# Substitutions in an antibody Fv against a DUF4143 protein

The target is a DUF4143 domain-containing protein from Lachnospiraceae.

Target sequence: MSLLLVDKPSALLENAVAVYLKRRFGEEVYYFKSTQTGIDIDFFIPGEECAIQVAYSLETEEDRETKSLVSFAEKTKGIRRLIIVTNEGERTITKDGLTIEVIPAYKFILGAAF

Starting heavy and light chains, each numbered sequentially: VH: QVQLKESGPGLVAPSQSLSITCTVSGFPVRLSRVNWVRQPPGKGLEWLGMIKNGGETFYNSALKSRLSISKDNSKSQVFLKMNSLHTDDTARYYCARLIGYALNYWGQGTTLTVSS VL: DIQMTQSPASLSASVGETVTITCRASGNIDVYLAWYQQKQGKSPQLLVYYASNLEDGVPSRFSGSGSGTQYSLKINSLQPEDFGSYYCQHANPLSLTFGGGTKLEIK

Modelled complex:
Amino acid sequence: MSLLLVDKPSALLENAVAVYLKRRFGEEVYYFKSTQTGIDIDFFIPGEECAIQVAYSLETEEDRETKSLVSFAEKTKGIRRLIIVTNEGERTITKDGLTIEVIPAYKFILGAAF
Amino acid sequence: QVQLKESGPGLVAPSQSLSITCTVSGFPVRLSRVNWVRQPPGKGLEWLGMIKNGGETFYNSALKSRLSISKDNSKSQVFLKMNSLHTDDTARYYCARLIGYALNYWGQGTTLTVSS
Amino acid sequence: DIQMTQSPASLSASVGETVTITCRASGNIDVYLAWYQQKQGKSPQLLVYYASNLEDGVPSRFSGSGSGTQYSLKINSLQPEDFGSYYCQHANPLSLTFGGGTKLEIK
């Protein structure tokens, strides 16, 4: 299955995060896609008031990922926490007065966020 | 709609043990991180410990030898136990829910008096 | 363990004044800092999280700022309902620590 391994590192990372979140939160993990607004959020966890994006690298995607999270937080009541899970890197980003945590996947899957 | 409510003995003699129950409604305890905080009369807030959704516990290092936190997911209850009480343990005791790194939801607290 | 030093311990001010309360951490805490208001006889209430994010329903006259080890809560144009005690708080995945508190009294 070499074609699958070469072409989709972001999909593999998102799947690892999905497995962790489903194990931790069960049925209370949601996906959000809106063709009306164009907002795509990989995971939403109401019980932690948290929206999560998975991006293998933020080198070229930071503006899109951060805009999606901020837009979701502005339109959705009860969002206090915004996370981007990446392959590497750990920092915080401030955008439009909101804080976004960037957490490497290996720490996230070990429970660093929850 | 999210509510936490503490209940405890009110008055306890020195050297005895404290047991306080936090009853939680409006969210699943199984999926939540719950903390205990106390406040002596006229003084500041002191964190005692927390229990995470998976049951892991963490404690204030100064009090760890006397504290135990546990929960019953099916009853939506979190328990604080404190041994070897002394009069300095007189305080209002709160349970509070942690979201991110902040305590968003607090109970009204219950007062413990340690006196002979 | 991170220790939080909050100042001043007490503060007197008049309605309409602007006040600033500060909190210093013994090590870098990034933005993992919260501010709480506690009115007498009541439970603490969250005002600010992530150092600068206002909790829903908190008036915009409250603002938080800071980075690294130094943080501040600013209250513009004090109102009668703002008098009470204020606490900063830091947390990491293993622990949580409060500052010593600031009692804000009417002058």
């Amino acid at each position: 299955m070499s074609l699958l391994l070469v072409d989709k590192p972001s999909a593999l990372l998102e799947n690892a995060v999905a497995v962790y979140l489903k194990r931790r939160f069960g049925e209370e993990v949601y996906y959000f896609k809106s063709t009306q607004t164009g907002i795509d959020i990989d995971f939403f966890i109401p019980g932690e008031e948290c929206a999560i994006q998975v991006a293998y690298s933020l080198e070229t995607e930071e503006d899109r990922e951060t805009k999606s999270l901020v837009s979701f937080a502005e339109k959705t009541k009860g969002i206090r926490r915004l996370i981007i899970v990446t392959n590497e890197g750990e920092r915080t980003i401030t955008k439009d007065g909101l804080t976004i945590e960037v957490i490497p996947a290996y720490k996230f899957i070990l429970g660093a966020a929850f | 709609q999210v509510q936490l409510k503490e209940s405890g003995p009110g008055l306890v003699a020195p050297s005895q043990s404290l047991s306080i129950t936090c009853t939680v409604s409006g969210f699943p305890v199984r999926l939540s991180r719950v903390n205990w905080v106390r406040q002596p009369p006229g003084k500041g807030l002191e964190w005692l410990g927390m229990i995470k959704n998976g049951g892991e516990t963490f404690y204030n290092s100064a009090l760890k030898s006397r504290l135990s936190i546990s929960k019953d997911n099916s009853k939506s209850q979190v328990f604080l136990k404190m041994n070897s009480l002394h009069t300095d343990d007189t305080a209002r005791y709160y349970c509070a829910r942690l979201i991110g790194y902040a305590l968003n939801y607090w109970g009204q607290g219950t007062t413990l008096t340690v006196s002979s | 363990d991170i220790q939080m030093t909050q100042s001043p311990a007490s503060l007197s001010a008049s309605v309409g004044e602007t006040v600033t309360i500060t909190c210093r951490a013994s090590g870098n805490i990034d933005v993992y800092l919260a501010w709480y208001q506690q009115k007498q006889g009541k439970s603490p209430q969250l005002l600010v999280y992530y150092a600068s994010n206002l909790e829903d329903g908190v008036p915009s006259r409250f603002s938080g700022s800071g980075s690294g080890t130094q943080y501040s809560l600013k209250i513009n144009s004090l109102q009668p309902e703002d008098f009470g005690s204020y606490y900063c708080q830091h947390a990491n995945p293993l622990s949580l620590t409060f500052g010593g508190g600031t009692k804000l009294e009417i002058k």

Every effect described here is computed from a predicted structure, and nothing is measured.

## Heavy R to S at position 33

Is heavy S33 worth pursuing?

Not for binding, which is predicted to stay about the same. Serine gives up a salt bridge with target E48 and packing on target F114. Removing a positive charge near target R81 may compensate, as may a new salt bridge from heavy E56 to target R24. The starting design remains the reference for comparison.

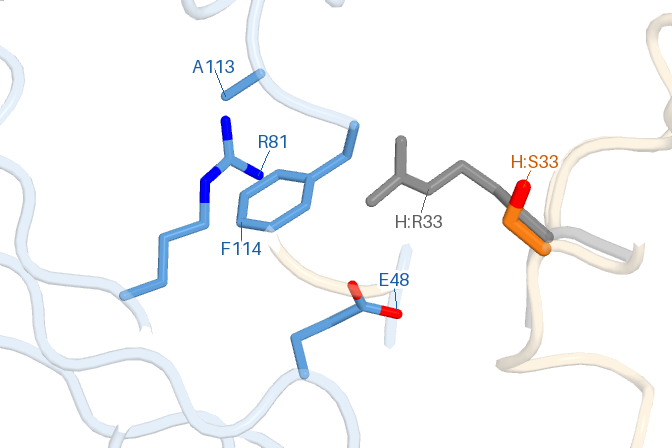
Heavy R to S at position 33, old side chain gray and new orange, with target E48, R81 and F114 in blue. These views use one predicted model apiece and draw its polar contacts as dashes; only those that persist from model to model count as bonds in the text.

## Light Y to A at position 32

In what direction, if any, does light A32 move binding?

Predicted binding hardly moves. Tyrosine's hydrogen bond and packing with target E101 disappear, but heavy Y101 picks up both kinds of contact, perhaps covering the loss.

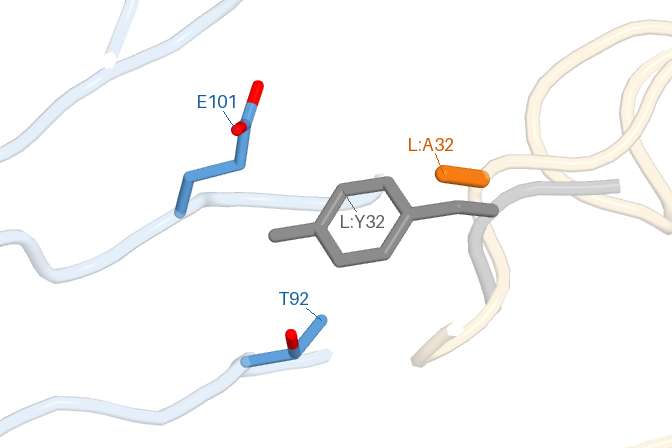
Light Y to A at position 32, with target T92 and E101.

## Heavy R to T at position 97

Is binding worse or better with heavy T97?

Neither, by prediction. Arginine's hydrogen bond to the target G47 backbone goes, as does one from heavy Y105 to target E49, so both appear dispensable.

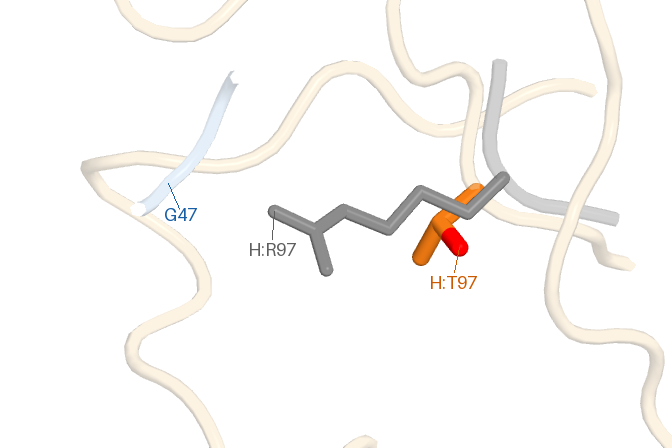
Heavy R to T at position 97, with target G47.

## Heavy Y to H at position 101

Is heavy H101 affinity-enhancing, affinity-reducing or neutral?

It is predicted to enhance affinity. Tyrosine rests against target R81, whereas the smaller histidine only grazes target R81 and E101. Heavy I99 gains packing on target R80, and light Y50 loses its hydrogen bond to target R81. These contacts do not clearly explain the gain. This design becomes the reference.

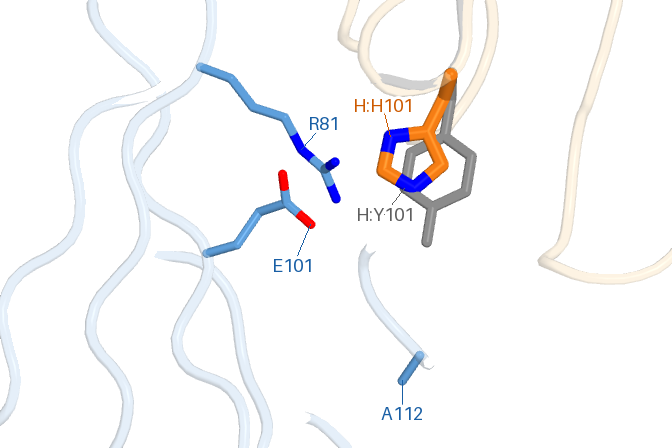
Heavy Y to H at position 101, with target R81 and E101.

## Light Y to G at position 49

Does light G49 raise, lower or preserve binding?

It roughly preserves modelled binding. This framework position stops packing against target R80, while light N53 gains a possibly compensating hydrogen bond to target T99.

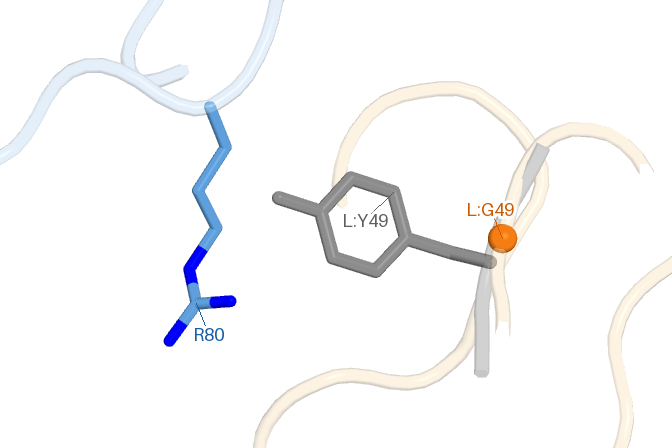
Light Y to G at position 49, with target R80.

## Light Y to G at position 50

Before light G50 goes on an order sheet, does it hurt binding?

Yes, predicted binding suffers. The tyrosine lies against target T99 and E101 and hydrogen-bonds to the latter. Glycine does neither, which probably explains the drop. The reference keeps tyrosine.

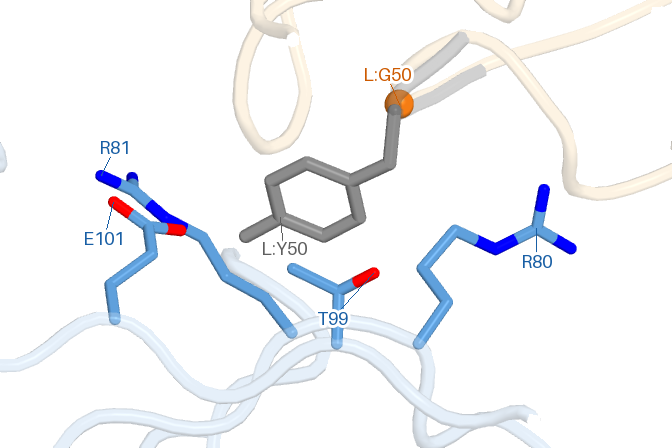
Light Y to G at position 50, with target T99 and E101.

## Heavy L to A at position 31

Is heavy A31 worth taking further?

Not for predicted binding, which barely changes. Leucine sits against target F25 and E28, while alanine only brushes them, suggesting that close packing here is optional.

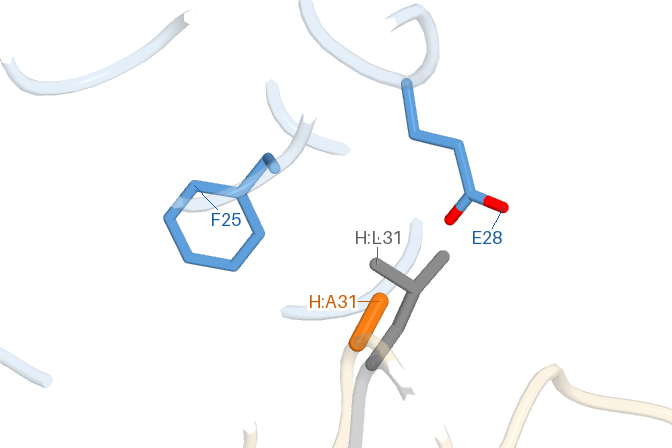
Heavy L to A at position 31, with target F25 and E28.

## Heavy R to K at position 33, light D to L at position 30

Which way, if any, do heavy K33 and light L30 move binding?

Downward, in the prediction. Lysine keeps the salt bridge with target E48 but loses packing on target F114. Leucine loses aspartate's faint contact with target T92. Neither substitution can be blamed alone, and neither is kept.

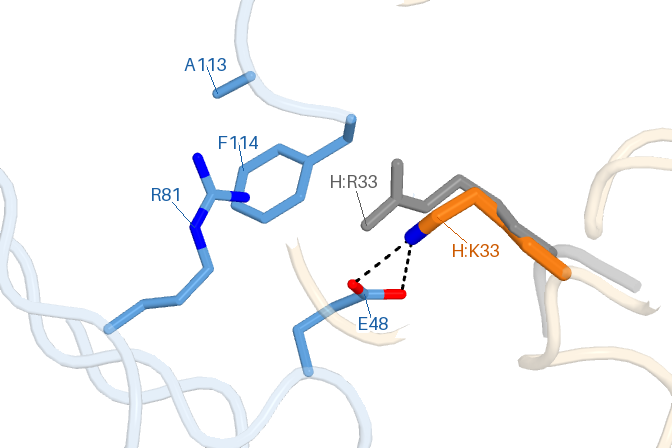
Heavy R to K at position 33, with target E48, R81 and F114.

## Light Y to V at position 50

Is binding worse or better with light V50?

It is expected to be worse. Valine still packs against target T99 but offers target E101 neither packing nor a hydrogen bond, so a small hydrophobic contact seems insufficient.

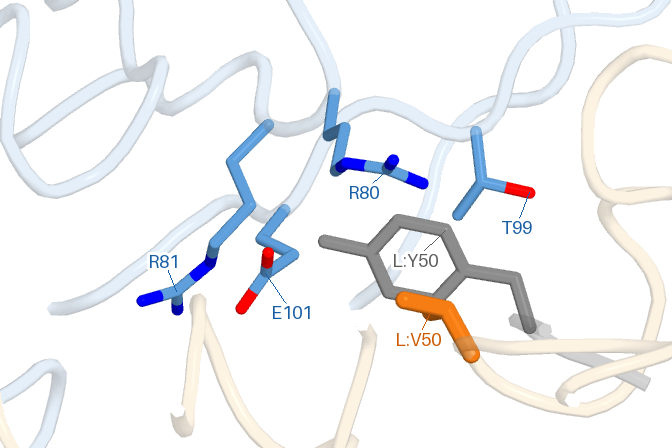
Light Y to V at position 50, with target T99 and E101.

## Heavy R to W at position 33

Does heavy W33 count as affinity-enhancing, affinity-reducing or neutral?

Affinity-reducing, as modelled. Tryptophan keeps contact with target F114 but loses the salt bridge to target E48. Serine tolerates that loss, so bulk may be the problem: heavy K52 also loses packing on target F114, and heavy I99 on target R80.

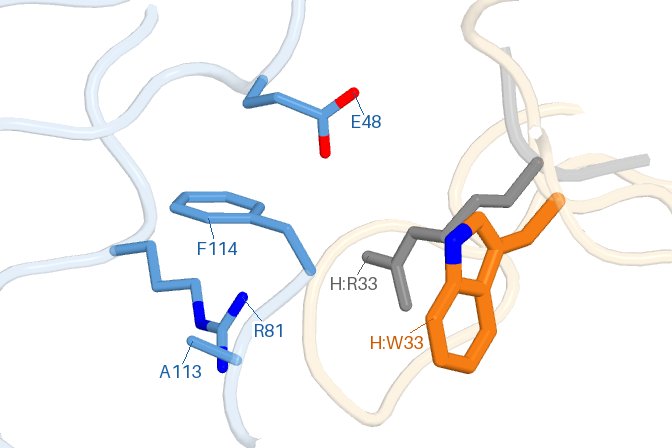
Heavy R to W at position 33, with target E48, R81 and F114.

## Light N to Q at position 53

Consider light Q53: does it raise, lower or preserve binding?

It raises predicted binding. Asparagine only skims target G97, L98 and T99. Glutamine, one carbon longer, packs against target L98 and hydrogen-bonds to both backbone and side chain of target T99, so reach probably helps. Heavy H101 also gains hydrogen bonds to target R81 and E101, though light Y32 loses its bond to the latter. This design becomes the reference.

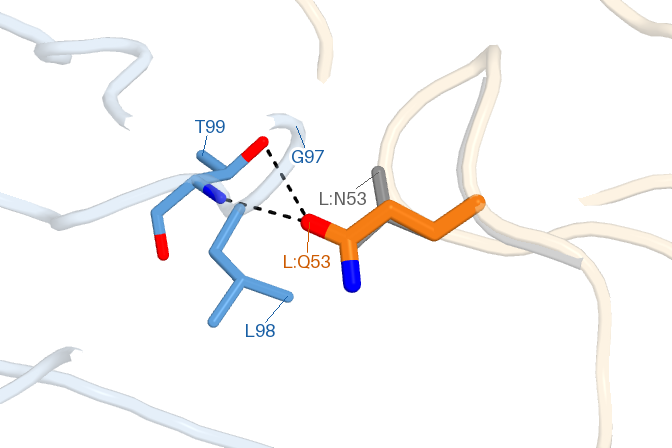
Light N to Q at position 53, with target G97, L98 and T99.

## Heavy N to E at position 104, light E to I at position 55

Would ordering heavy E104 with light I55 cost any binding?

No, the pair is computed to be essentially neutral. The salt bridge with target R80 passes from light E55 to heavy E104, and both new residues pack against that arginine. The exchange may roughly balance, although heavy E104 sits near the like charge of target E49. The reference stands.

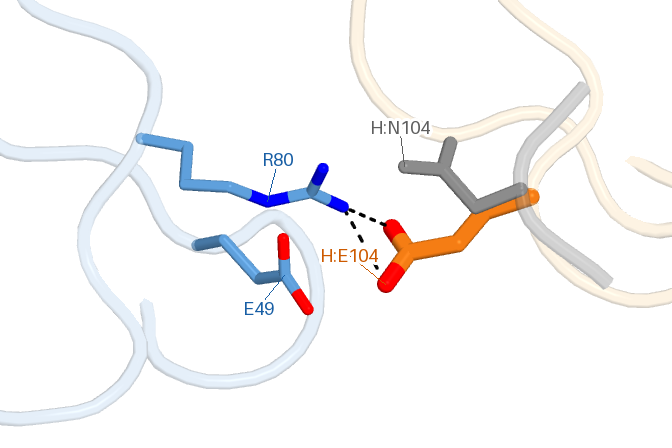
Heavy N to E at position 104, with target E49 and R80.

## Heavy N to T at position 53, heavy G to I at position 54

Are heavy T53 and I54 worth pursuing together?

Yes, predicted binding improves. Threonine gives up asparagine's hydrogen bonds to target R24, while isoleucine packs against target R23 and R24, where glycine has no lasting contact. Arginine's long hydrocarbon stem may suit such a nonpolar partner, but the credit belongs to the pair. Both enter the reference.

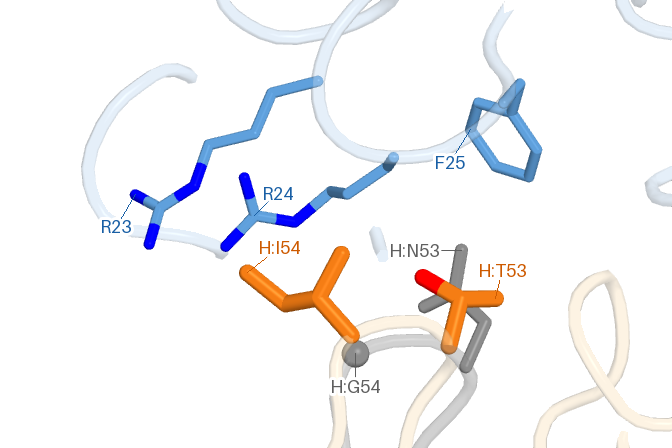
Heavy N to T at position 53 and G to I at position 54, with target R23, R24 and F25.

## Light Y to E at position 50

In what direction, if any, does light E50 shift binding?

The predicted shift is downward. Tyrosine's contacts with target T99 and E101 vanish, and a negative charge arrives beside target E101, probably adding repulsion to that loss.

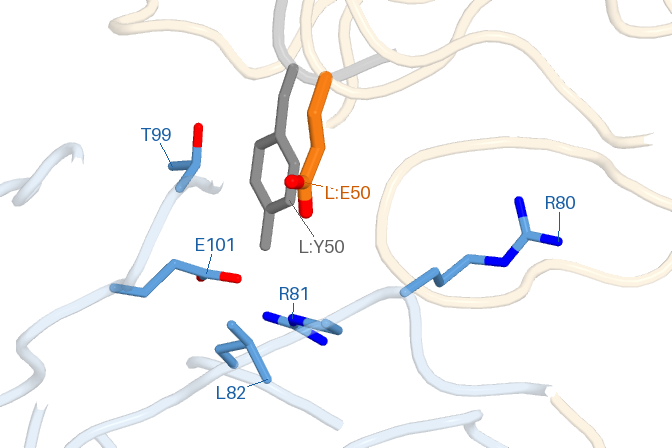
Light Y to E at position 50, with target T99 and E101.

## Heavy T to F at position 53

Is binding better or worse with heavy F53?

Neither, as computed. Threonine makes only glancing contact, while phenylalanine presses against target R24, F25, E48 and F114. Heavy I99 loses packing on target E49, which may offset this. The reference keeps threonine.

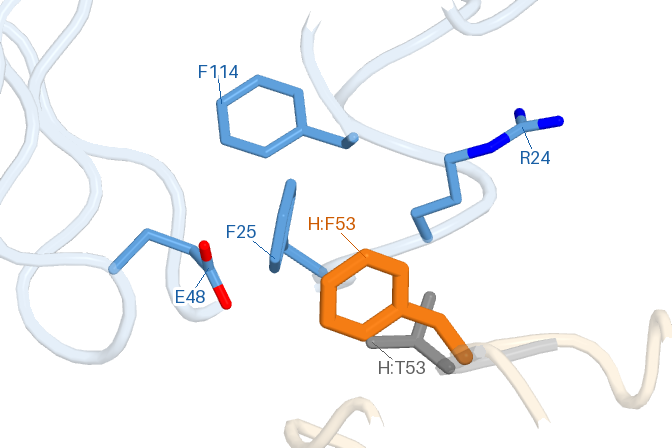
Heavy T to F at position 53, with target R24, F25, E48 and F114.

## Light Y to N at position 32, light Y to R at position 50

Do light N32 and R50 enhance affinity, reduce it or leave it alone?

They greatly reduce predicted affinity. Both positions lose their hydrogen bonds and packing with target E101. Arginine touches target T99 and bonds to the target R80 backbone, but light Q53 loses its hydrogen bonds to target T99. Disrupting these neighbouring contacts together may explain the large drop, though each substitution's share is unknown. Neither is kept.

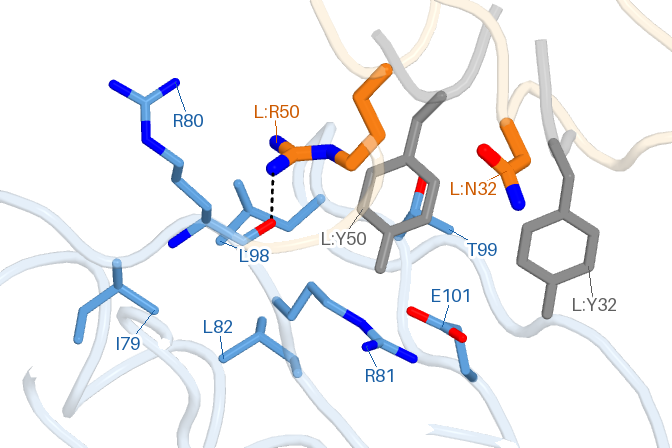
Light Y to N at position 32 and Y to R at position 50, with target R80, T99 and E101.

## What does this target want from a binder?

The best design carries heavy T53, I54 and H101 with light Q53. Its interface is confidently modelled, and it is predicted to bind far better than the start.

Final sequence: VH: QVQLKESGPGLVAPSQSLSITCTVSGFPVRLSRVNWVRQPPGKGLEWLGMIKTIGETFYNSALKSRLSISKDNSKSQVFLKMNSLHTDDTARYYCARLIGHALNYWGQGTTLTVSS VL: DIQMTQSPASLSASVGETVTITCRASGNIDVYLAWYQQKQGKSPQLLVYYASQLEDGVPSRFSGSGSGTQYSLKINSLQPEDFGSYYCQHANPLSLTFGGGTKLEIK

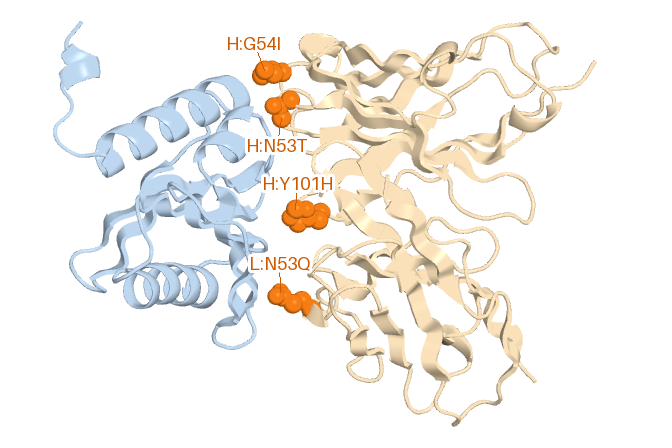
The final complex, target pale blue and binder pale orange, with side chains that differ from the start as orange spheres.

The predictions most clearly favor covering the target strand around T99 and E101. That takes a tyrosine's ring and hydroxyl at light 50 and a long amide at light 53, with histidine preferred to tyrosine at heavy 101. At target R23 and R24, they favor threonine paired with nonpolar isoleucine at heavy 53 and 54.

Smaller residues are individually tolerated at heavy 31, 33 and 97 and light 32 and 49, while extra aromatic packing at heavy 53 brings no clear gain. The predictions argue against tryptophan at heavy 33, against combining heavy K33 with light L30, and above all against giving up light Y50.